# Mutations in a nanobody designed against a Bacillota SH3b domain-containing protein

Target, an SH3b domain-containing protein from Bacillota: MSWNLTQYDAKDSGGEAIRWYRVRKTWADAKSKKGAYKILDNAKKCADQNPGYKVFDVDGKVIYEPKAAEPAVKVPFLVKVSISDLNIRTGPGVNHSRAQFCLPGVYTIVAVSEGAGASMWGKLKSGIGWLSIDFCKRV

Starting nanobody (both chains numbered sequentially): DVQLVESGGGLVQPGGSLRLSCAASESTISSSAIAWYRQGPGEQRELVAVIFSDGDTNYADSVKGRFTISRDNAKNMVYLLMSNLRPEDTAVYYCNRNAREPWGQGTQVTVSS

Predicted complex (target, then binder):
């Protein structure tokens, strides 16, 4: 039995009424609620501790979404490399050393990561390294 | 590595249009995939659009239907035509080939009344 799950849900839009922050996967899925908090920082801590959860206000507006709680890109997936000089790097980012060029072809991506120089880096199944998904086509 | 030079930015009113250009002076880019990125004040650089050597394109959802990336291989140029501009499109815009360093200086686009 969670204490915060039974707290009042203030729907009153008047003045300085109690402002509860809800921690849920989605607003529509009230059953996923992990808690309701008066203090925003406490709601943020709860969301940080529960992957896939966000903080909502009383109107269902997303107030806080943990950076790690963004929808995970499902792996594995295929990419097509149609250029001959896409760098494979030793890690996810242009700050990592270049290992070799990726030959044109279709490759399996088994992990993704953020990193400098691209919106998404993908790890090759072969283990050779990481390439920028921005310059690939999803198959 | 190839230095790309961005140009065509400026001040424009909401709803206006601009065309950005991406040029390479020392090598042919017709066999390369070229991407446009942008970075707003205090924000991280984000992908806007990509054009591949075969002419296929990909767009960020936030600009789909408003921006068009194209290439002119005879002129060794890639373009970003921005239409129906909004204040949130305000950023420094960069072009990049194959996620390479260094980035150019970019071209400032400011959408303001």
């Amino acid at each position: 039995m969670s204490w915060n799950l039974t707290q009042y849900d203030a729907k009153d839009s008047g003045g300085e009424a109690i402002r509860w922050y809800r921690v849920r996967k989605t607003w529509a899925d009230a059953k996923s609620k992990k808690g309701a908090y008066k203090i925003l920082d406490n709601a943020k801590k709860c969301a940080d501790q529960n992957p896939g959860y966000k903080v909502f206000d009383v109107d269902g507006k997303v107030i806080y979404e943990p950076k790690a709680a963004e929808p995970a890109v499902k792996v594995p997936f295929l990419v097509k490399v149609s250029i001959s000089d896409l760098n494979i790097r030793t890690g996810p980012g242009v700050n990592h050393s270049r290992a070799q060029f990726c030959l044109p072809g279709v490759y399996t991506i088994v992990a993704v990561s953020e990193g400098a120089g691209a919106s998404m880096w993908g790890k090759l199944k072969s283990g050779i390294g990481w390439l920028s998904i921005d310059f690939c086509k999803r198959v | 590595d190839v230095q790309l030079v961005e140009s065509g930015g400026g001040l424009v009113q909401p709803g206006g249009s601009l065309r950005l250009s991406c040029a390479a002076s020392e090598s042919t880019i017709s066999s390369s995939a070229i991407a446009w990125y942008r970075q707003g004040p205090g924000e991280q650089r984000e992908l806007v659009a990509v054009i591949f050597s075969d002419g296929d394109t990909n767009y960020a959802d936030s600009v789909k239907g408003r921006f068009t990336i194209s290439r002119d291989n005879a002129k060794n140029m890639v373009y970003l035509l921005m239409s129906n501009l909004r204040p949130e499109d305000t950023a420094v815009y960069y072009c990049n080939r194959n996620a390479r360093e260094p980035w150019g200086q970019g071209t400032q686009v400011t959408v303001s009344s």

All structures and effects on binding were computational estimates, untested by experiment.

## p.Val50Arg

Mutant p.Val50Arg was evaluated, and the verdict was a predicted loss of binding. In the nanobody's CDR2, Val50 had only grazed target Asp134. Arginine might have paired with that carboxylate, but the mutant had no reliable binding pose, suggesting too little room for a long, charged side chain. The starting design remained the parent sequence.

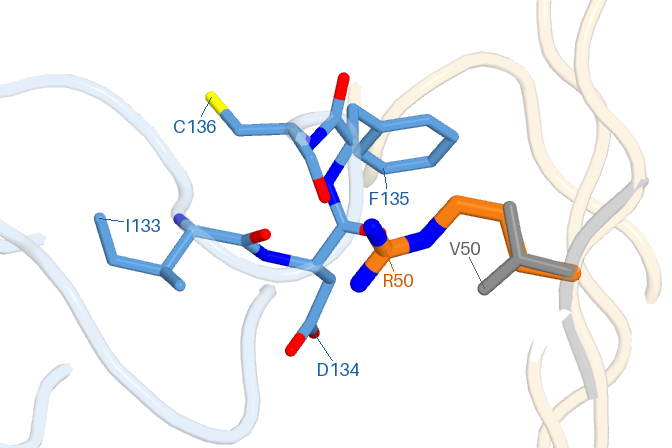
Mutation p.Val50Arg overlaid on the parent pose near target Asp134 and Phe135, with the old side chain gray, the new one orange and target residues blue. These views use one predicted model apiece and draw its polar contacts as dashes; the discussion ignores those that don't recur across predictions.

## p.Ser32Ala, p.Ala33Val and p.Arg100Trp

The predicted outcome of combining p.Ser32Ala, p.Ala33Val and p.Arg100Trp was improved engagement of the target. In CDR1, Ala32 lost serine's faint contact with target Ile83, while Val33 packed against target Phe135, which alanine had only brushed. In CDR3, Trp100 replaced a salt bridge to target Asp85 with packing against the same residue. Fuller hydrophobic contact at position 33 was a plausible benefit, although no mutation was isolated. This mutant became the parent sequence.

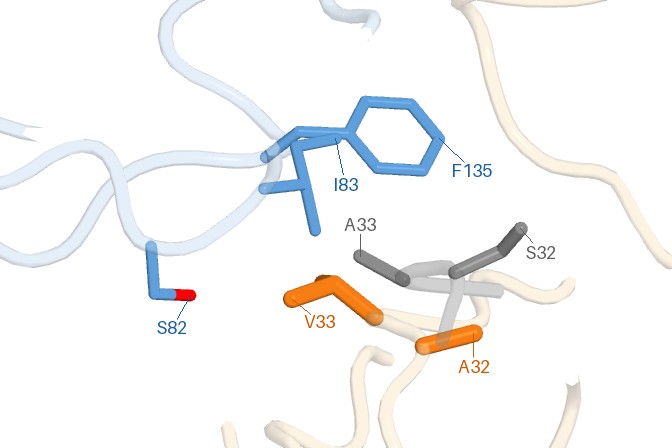
Mutations p.Ala33Val and p.Ser32Ala with target Ser82, Ile83 and Phe135.

## p.Ala99Gly

The p.Ala99Gly mutant was expected to bind more tightly than the parent sequence. In CDR3, Ala99 had lightly touched target Leu86 and Asn87, whereas Gly99 lightly touched target Phe135. These marginal contacts did not explain the gain, though glycine's backbone freedom may have let the loop settle more favorably. The mutation was carried forward.

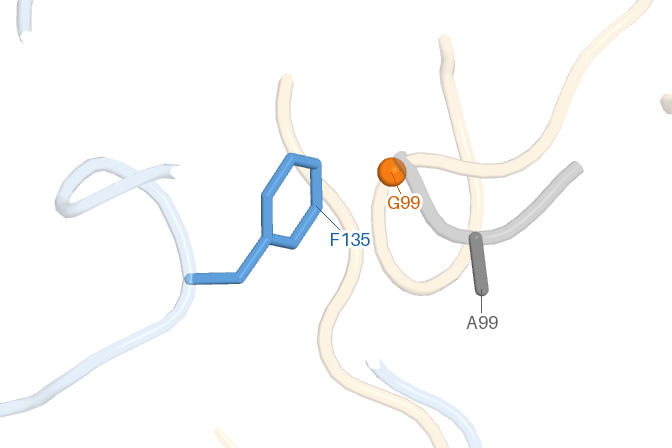
Mutation p.Ala99Gly near target Phe135, with the previous nanobody overlaid on the new pose.

## p.Val33Trp, p.Asp56Glu and p.Asn96Trp

In the computational screen, p.Val33Trp, p.Asp56Glu and p.Asn96Trp together were predicted to weaken binding greatly. Nanobody Val33 and Asn96 (CDR3) had both rested against target Phe135, and Asp56 (CDR2) had formed a salt bridge with target Lys137. The mutant could not be placed with confidence. Two indole rings may have crowded the same phenylalanine, although the longer acid could also have contributed. The parent sequence was retained.

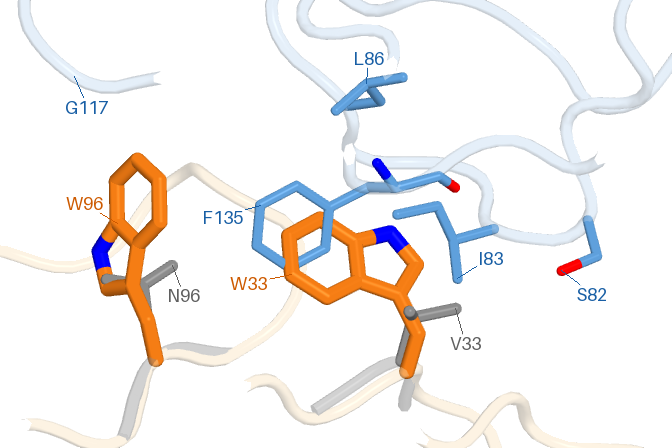
Mutations p.Val33Trp and p.Asn96Trp overlaid on the parent pose near target Ile83, Leu86 and Phe135.

## p.Val33Ala, p.Phe52Trp and p.Asp54Leu

Introducing p.Val33Ala, p.Phe52Trp and p.Asp54Leu markedly loosened the nanobody's modeled grip, leaving no dependable pose. Val33 had packed against target Phe135. In CDR2, Phe52 had lain across target Phe135, Cys136 and Lys137, and Asp54 had paired with that lysine. The mutant shrank one hydrophobic contact, enlarged another and removed a complementary charge, any of which might have been costly. It was discarded.

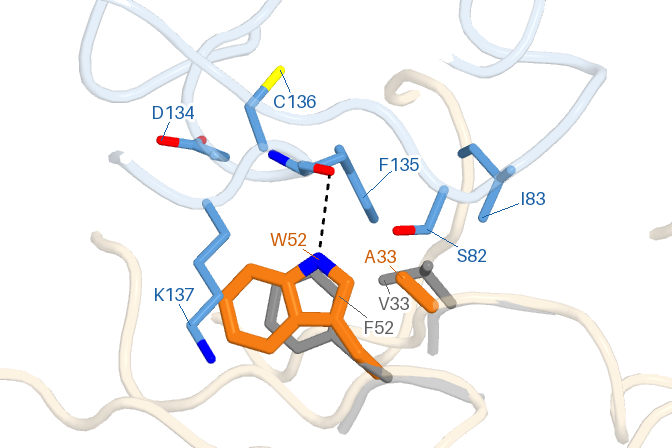
Mutations p.Phe52Trp and p.Val33Ala with target Ile83, Phe135, Cys136 and Lys137.

## p.Ser31Glu, p.Ala35Gly and p.Phe52Leu

For p.Ser31Glu, p.Ala35Gly and p.Phe52Leu, the verdict was a large predicted loss. In CDR1, Ser31 had skimmed target Ile83 and Ala35 had packed against target Phe135, as had nanobody Phe52. No convincing pose remained. Losing both a methyl group and an aromatic ring may have stripped cover from target Phe135, while glutamate brought charge near a nonpolar residue. These effects were not separated, and the parent sequence stood.

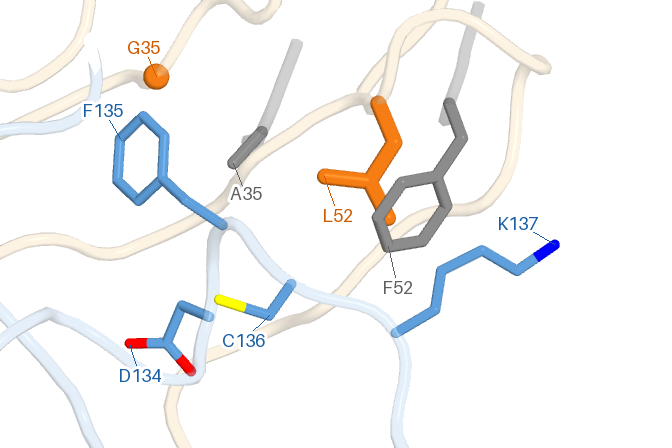
Mutations p.Phe52Leu and p.Ala35Gly beside the target segment from Asp134 to Lys137.

## p.Phe52Tyr, p.Arg97Lys and p.Asn98Arg

The computed outcome of p.Phe52Tyr, p.Arg97Lys and p.Asn98Arg was much poorer engagement, without a reliable pose. Besides adding a hydroxyl to the CDR2 ring, the mutant altered two CDR3 residues. Arg97 had made only slight contact with target Phe135, but Asn98 had packed against target Ile83 and Asp85 and hydrogen-bonded to the latter. Replacing this compact amide with a long cation was one possible cause. None of the mutations was kept.

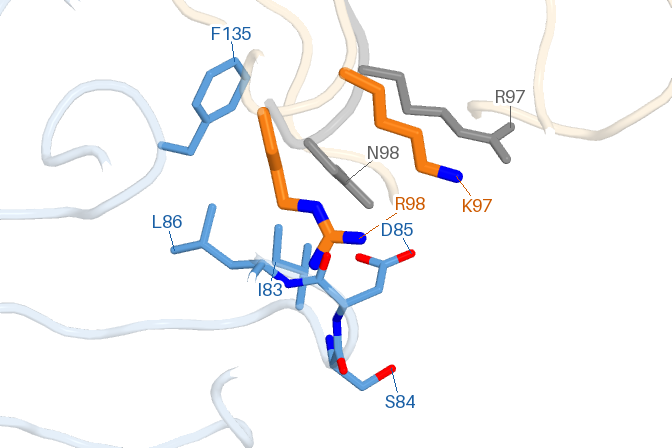
Mutations p.Asn98Arg and p.Arg97Lys overlaid on the parent pose near target Ile83, Asp85 and Phe135.

## p.Phe52Tyr

The single p.Phe52Tyr mutant was expected to bind less tightly than the parent sequence. Tyr52 hydrogen-bonded to the backbone of target Cys136 and still packed against target Cys136 and Lys137, but no longer against target Phe135. In this background, the new bond apparently did not repay the lost aromatic contact. Because a pose survived, the preceding mutant's collapse probably involved its CDR3 mutations. The parent sequence kept Phe52.

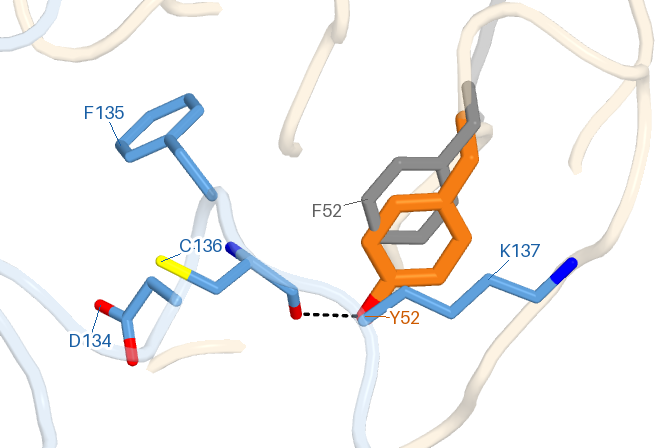
Mutation p.Phe52Tyr with target Asp134, Phe135, Cys136 and Lys137.

## p.Asp54Glu, p.Asn98Asp and p.Glu101Thr

The combination of p.Asp54Glu, p.Asn98Asp and p.Glu101Thr was predicted to weaken binding severely, and its placement was uncertain. Nanobody Asp54 had paired with target Lys137, and Asn98 had hydrogen-bonded to target Asp85. Glu101, in CDR3, had formed a salt bridge with target Arg89 and packed against target Val94. Aspartate at position 98 may have repelled target Asp85, and threonine could not preserve the salt bridge, but neither effect was isolated. The mutant was set aside.

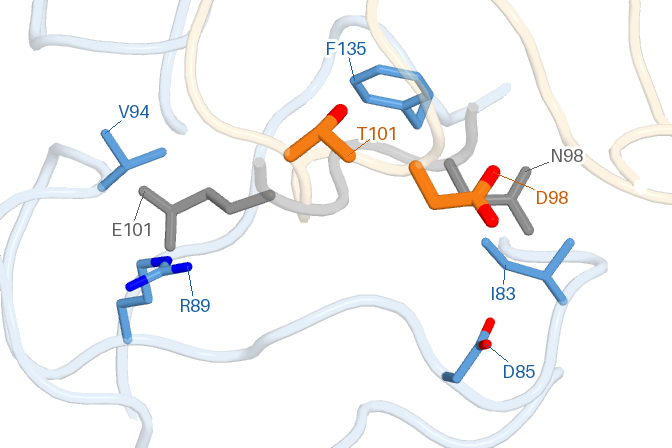
Mutations p.Asn98Asp and p.Glu101Thr with target Ile83, Asp85, Arg89 and Val94.

## p.Glu101Tyr

Adding p.Glu101Tyr to the parent sequence left its modeled grip essentially unchanged. Tyr101 gave up the salt bridge to target Arg89 but continued to pack against target Val94, and nanobody framework residue Trp103 gained contact with target Gly117. The added packing may have offset the lost charge pair. Glu101 was retained.

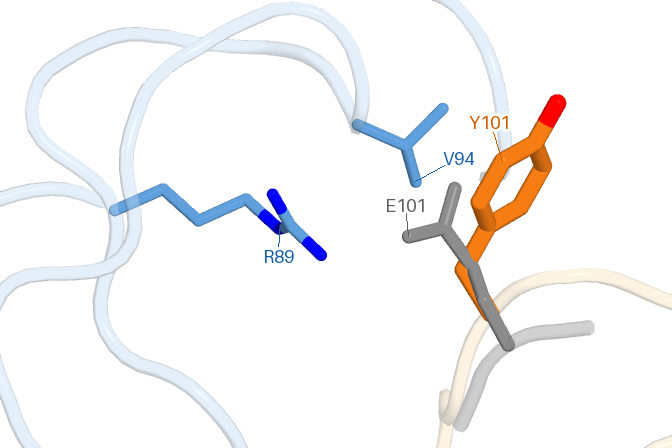
Mutation p.Glu101Tyr with target Arg89 and Val94.

## p.Asn98Met

Evaluation of p.Asn98Met returned a large predicted loss, with no trustworthy pose. Methionine might have suited target Ile83, but it could not reproduce the asparagine side chain's capacity to donate a hydrogen bond to target Asp85. As a lone mutation, it implicated the size or polar character of nanobody Asn98 directly. The parent sequence was unchanged.

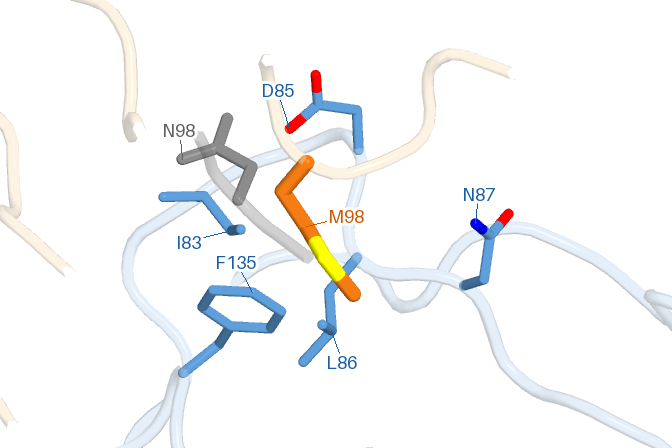
Mutation p.Asn98Met with target Ile83, Asp85, Leu86, Asn87 and Phe135.

## p.Arg97Trp, p.Trp100Tyr and p.Glu101Val

The predicted outcome of p.Arg97Trp, p.Trp100Tyr and p.Glu101Val, all in CDR3, was reduced engagement. Position 97 exchanged a glancing contact with target Phe135 for one with target Asp85. Trp100 had hydrogen-bonded to the backbone of target Asp85 and packed against it and target Phe101. Tyr100 still bonded to and packed against the aspartate but lost the phenylalanine. Val101 kept contact with target Val94 but lacked the salt bridge to target Arg89. These losses may have added up, and the mutant was not adopted.

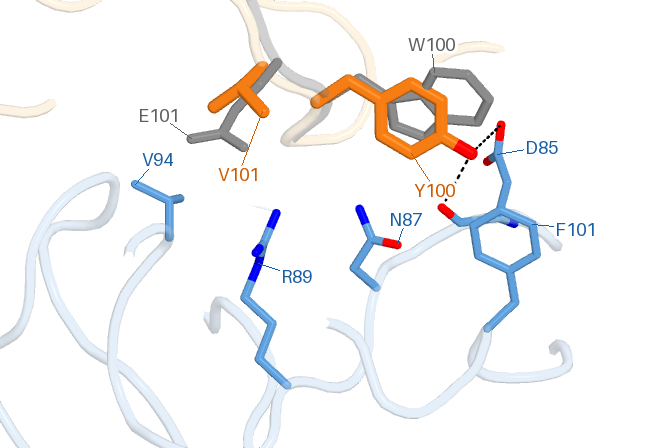
Mutations p.Trp100Tyr and p.Glu101Val with target Asp85, Arg89, Val94 and Phe101.

## p.Asn98Trp

The p.Asn98Trp mutant was expected to bind far less tightly than the parent sequence and yielded no credible pose. The bulky indole probably could not fit where asparagine had nestled against target Ile83 and Asp85. Together with the methionine result, this suggested a site suited to a small, neutral hydrogen-bond donor. Asn98 stayed in the nanobody.

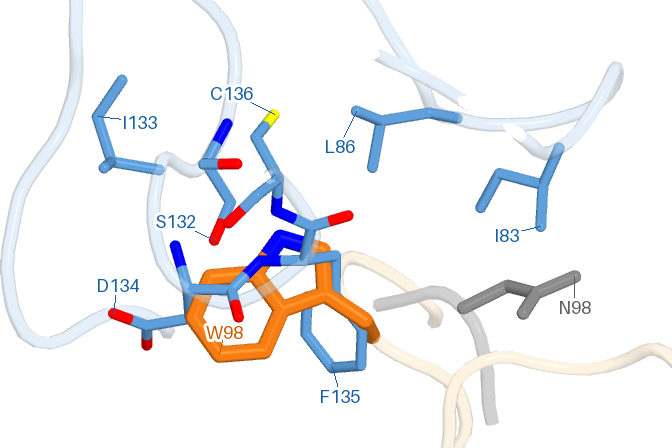
Mutation p.Asn98Trp overlaid on the parent pose near target Ile83, Leu86 and Phe135.

## p.Phe52Tyr and p.Trp100Arg

In the screen, p.Phe52Tyr with p.Trp100Arg was predicted to strengthen binding. Tyr52 again traded packing against target Phe135 for a hydrogen bond to the backbone of target Cys136. Arg100, the starting residue, replaced tryptophan's backbone hydrogen bond with a salt bridge to target Asp85 while preserving packing against that residue and target Phe101.

Since Tyr52 alone had been unfavorable in the same parent sequence, arginine evidently made the difference, perhaps by supplying both charge and a long packing surface. Whether it needed Tyr52 was not tested. The double mutant became the parent sequence.

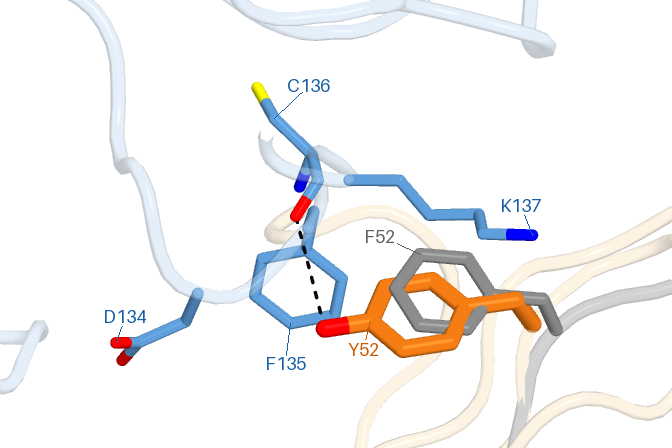
Mutation p.Phe52Tyr alongside target Asp134, Phe135, Cys136 and Lys137.

## p.Glu101Tyr in the Tyr52/Arg100 background

Grafting p.Glu101Tyr onto the new parent sequence sharply loosened its modeled grip, and no dependable pose was found. Nanobody Glu101 had by then formed salt bridges with both target Arg89 and target Arg98. A neutral ring could replace neither, which may explain why a previously tolerated mutation became so costly. It was not carried forward.

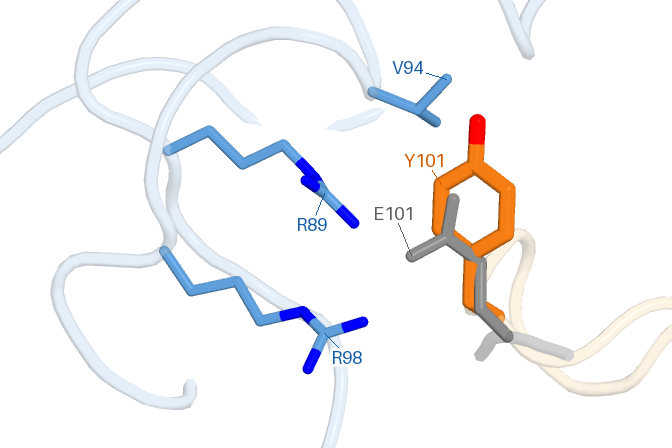
Mutation p.Glu101Tyr overlaid on the parent pose near target Arg89, Val94 and Arg98.

## p.Val33Arg, p.Asp54Ser and p.Asp56Glu

The verdict on p.Val33Arg, p.Asp54Ser and p.Asp56Glu was a large predicted loss, with no reliable placement. Arginine put a long, charged side chain where valine had packed against target Phe135. Of the two nanobody aspartates that had paired with target Lys137, one was neutralized and the other lengthened. Disturbance at either site could have been responsible, and the parent sequence was retained.

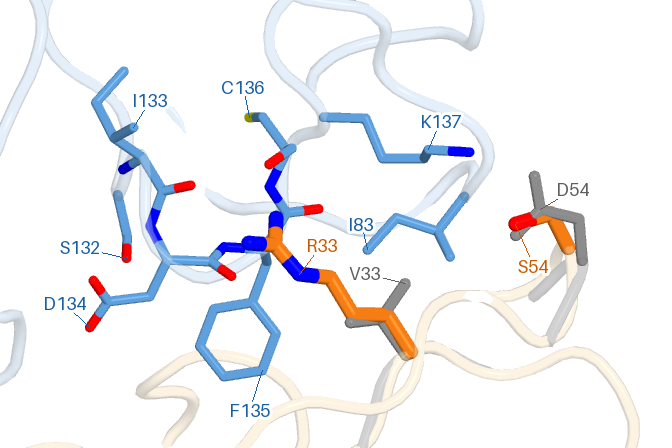
Mutations p.Val33Arg and p.Asp54Ser overlaid on the parent pose near target Ile83, Phe135 and Lys137.

## p.Ile29Leu and p.Glu101Tyr

The computed outcome of p.Ile29Leu with p.Glu101Tyr was much weaker engagement, again without a convincing pose. Ile29, in CDR1, had made no persistent target contact, whereas Glu101 had paired with target Arg89 and Arg98. Tyr101 alone had produced a similar result, so leucine offered no evident rescue. Neither mutation was kept.

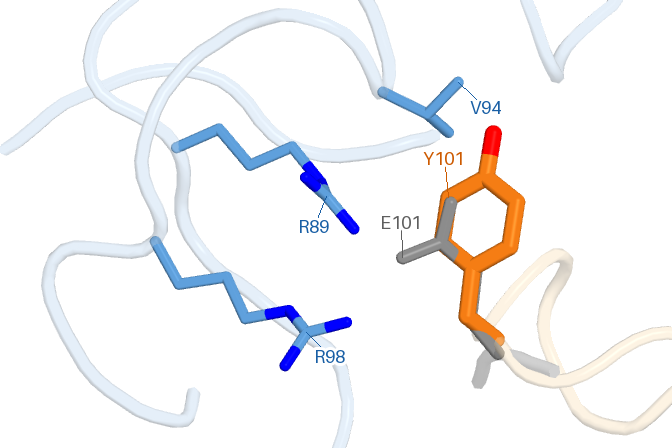
Mutation p.Glu101Tyr overlaid on the parent pose beside target Arg89, Val94 and Arg98.

## Final sequence and target preferences

The best design was the mutant obtained with p.Phe52Tyr and p.Trp100Arg: DVQLVESGGGLVQPGGSLRLSCAASESTISSAVIAWYRQGPGEQRELVAVIYSDGDTNYADSVKGRFTISRDNAKNMVYLLMSNLRPEDTAVYYCNRNGREPWGQGTQVTVSS

It differed from the start by p.Ser32Ala, p.Ala33Val, p.Phe52Tyr and p.Ala99Gly. Its predicted binding was far better, although its modeled interface was only moderately confident.

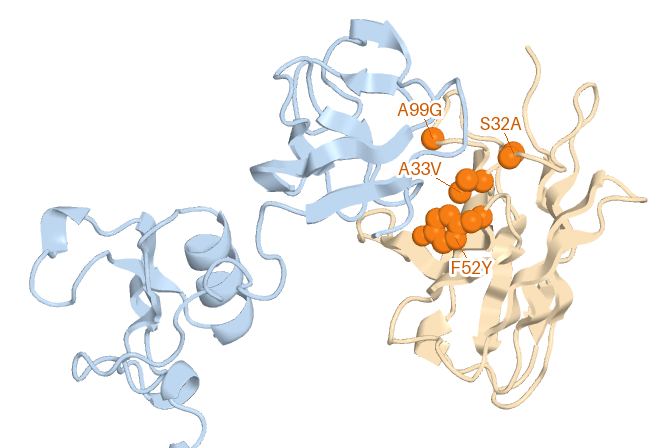
The final complex, with the target pale blue, the nanobody pale orange and side chains differing from the start shown as orange spheres.

The predictions favored compact hydrophobic side chains at nanobody positions 33 and 35, packed against target Phe135. Framework Tyr37 joined this patch and hydrogen-bonded to target Asp134, while framework Leu47 packed against target Ser119 and Asp134. In CDR2, the best model placed an aromatic ring at position 52 against target Cys136 and Lys137, with tyrosine advantageous only in combination with Arg100. Nanobody Ser53 hydrogen-bonded to target Ser82, and acids at positions 54 and 56, neither varied alone, paired with target Lys137.

In CDR3, the predictions favored surrounding target Asp85 with Arg97, Arg100 and the small amide of Asn98. They also favored glycine at position 99 and glutamate at position 101, facing target Arg89 and Arg98. They most clearly disfavored arginine at position 50, larger hydrophobic residues at position 98, and tyrosine at position 101 once the glutamate engaged both target arginines. Combined mutants suggested, less directly, avoiding bulk or charge around target Phe135 and changes to the aspartates beside target Lys137.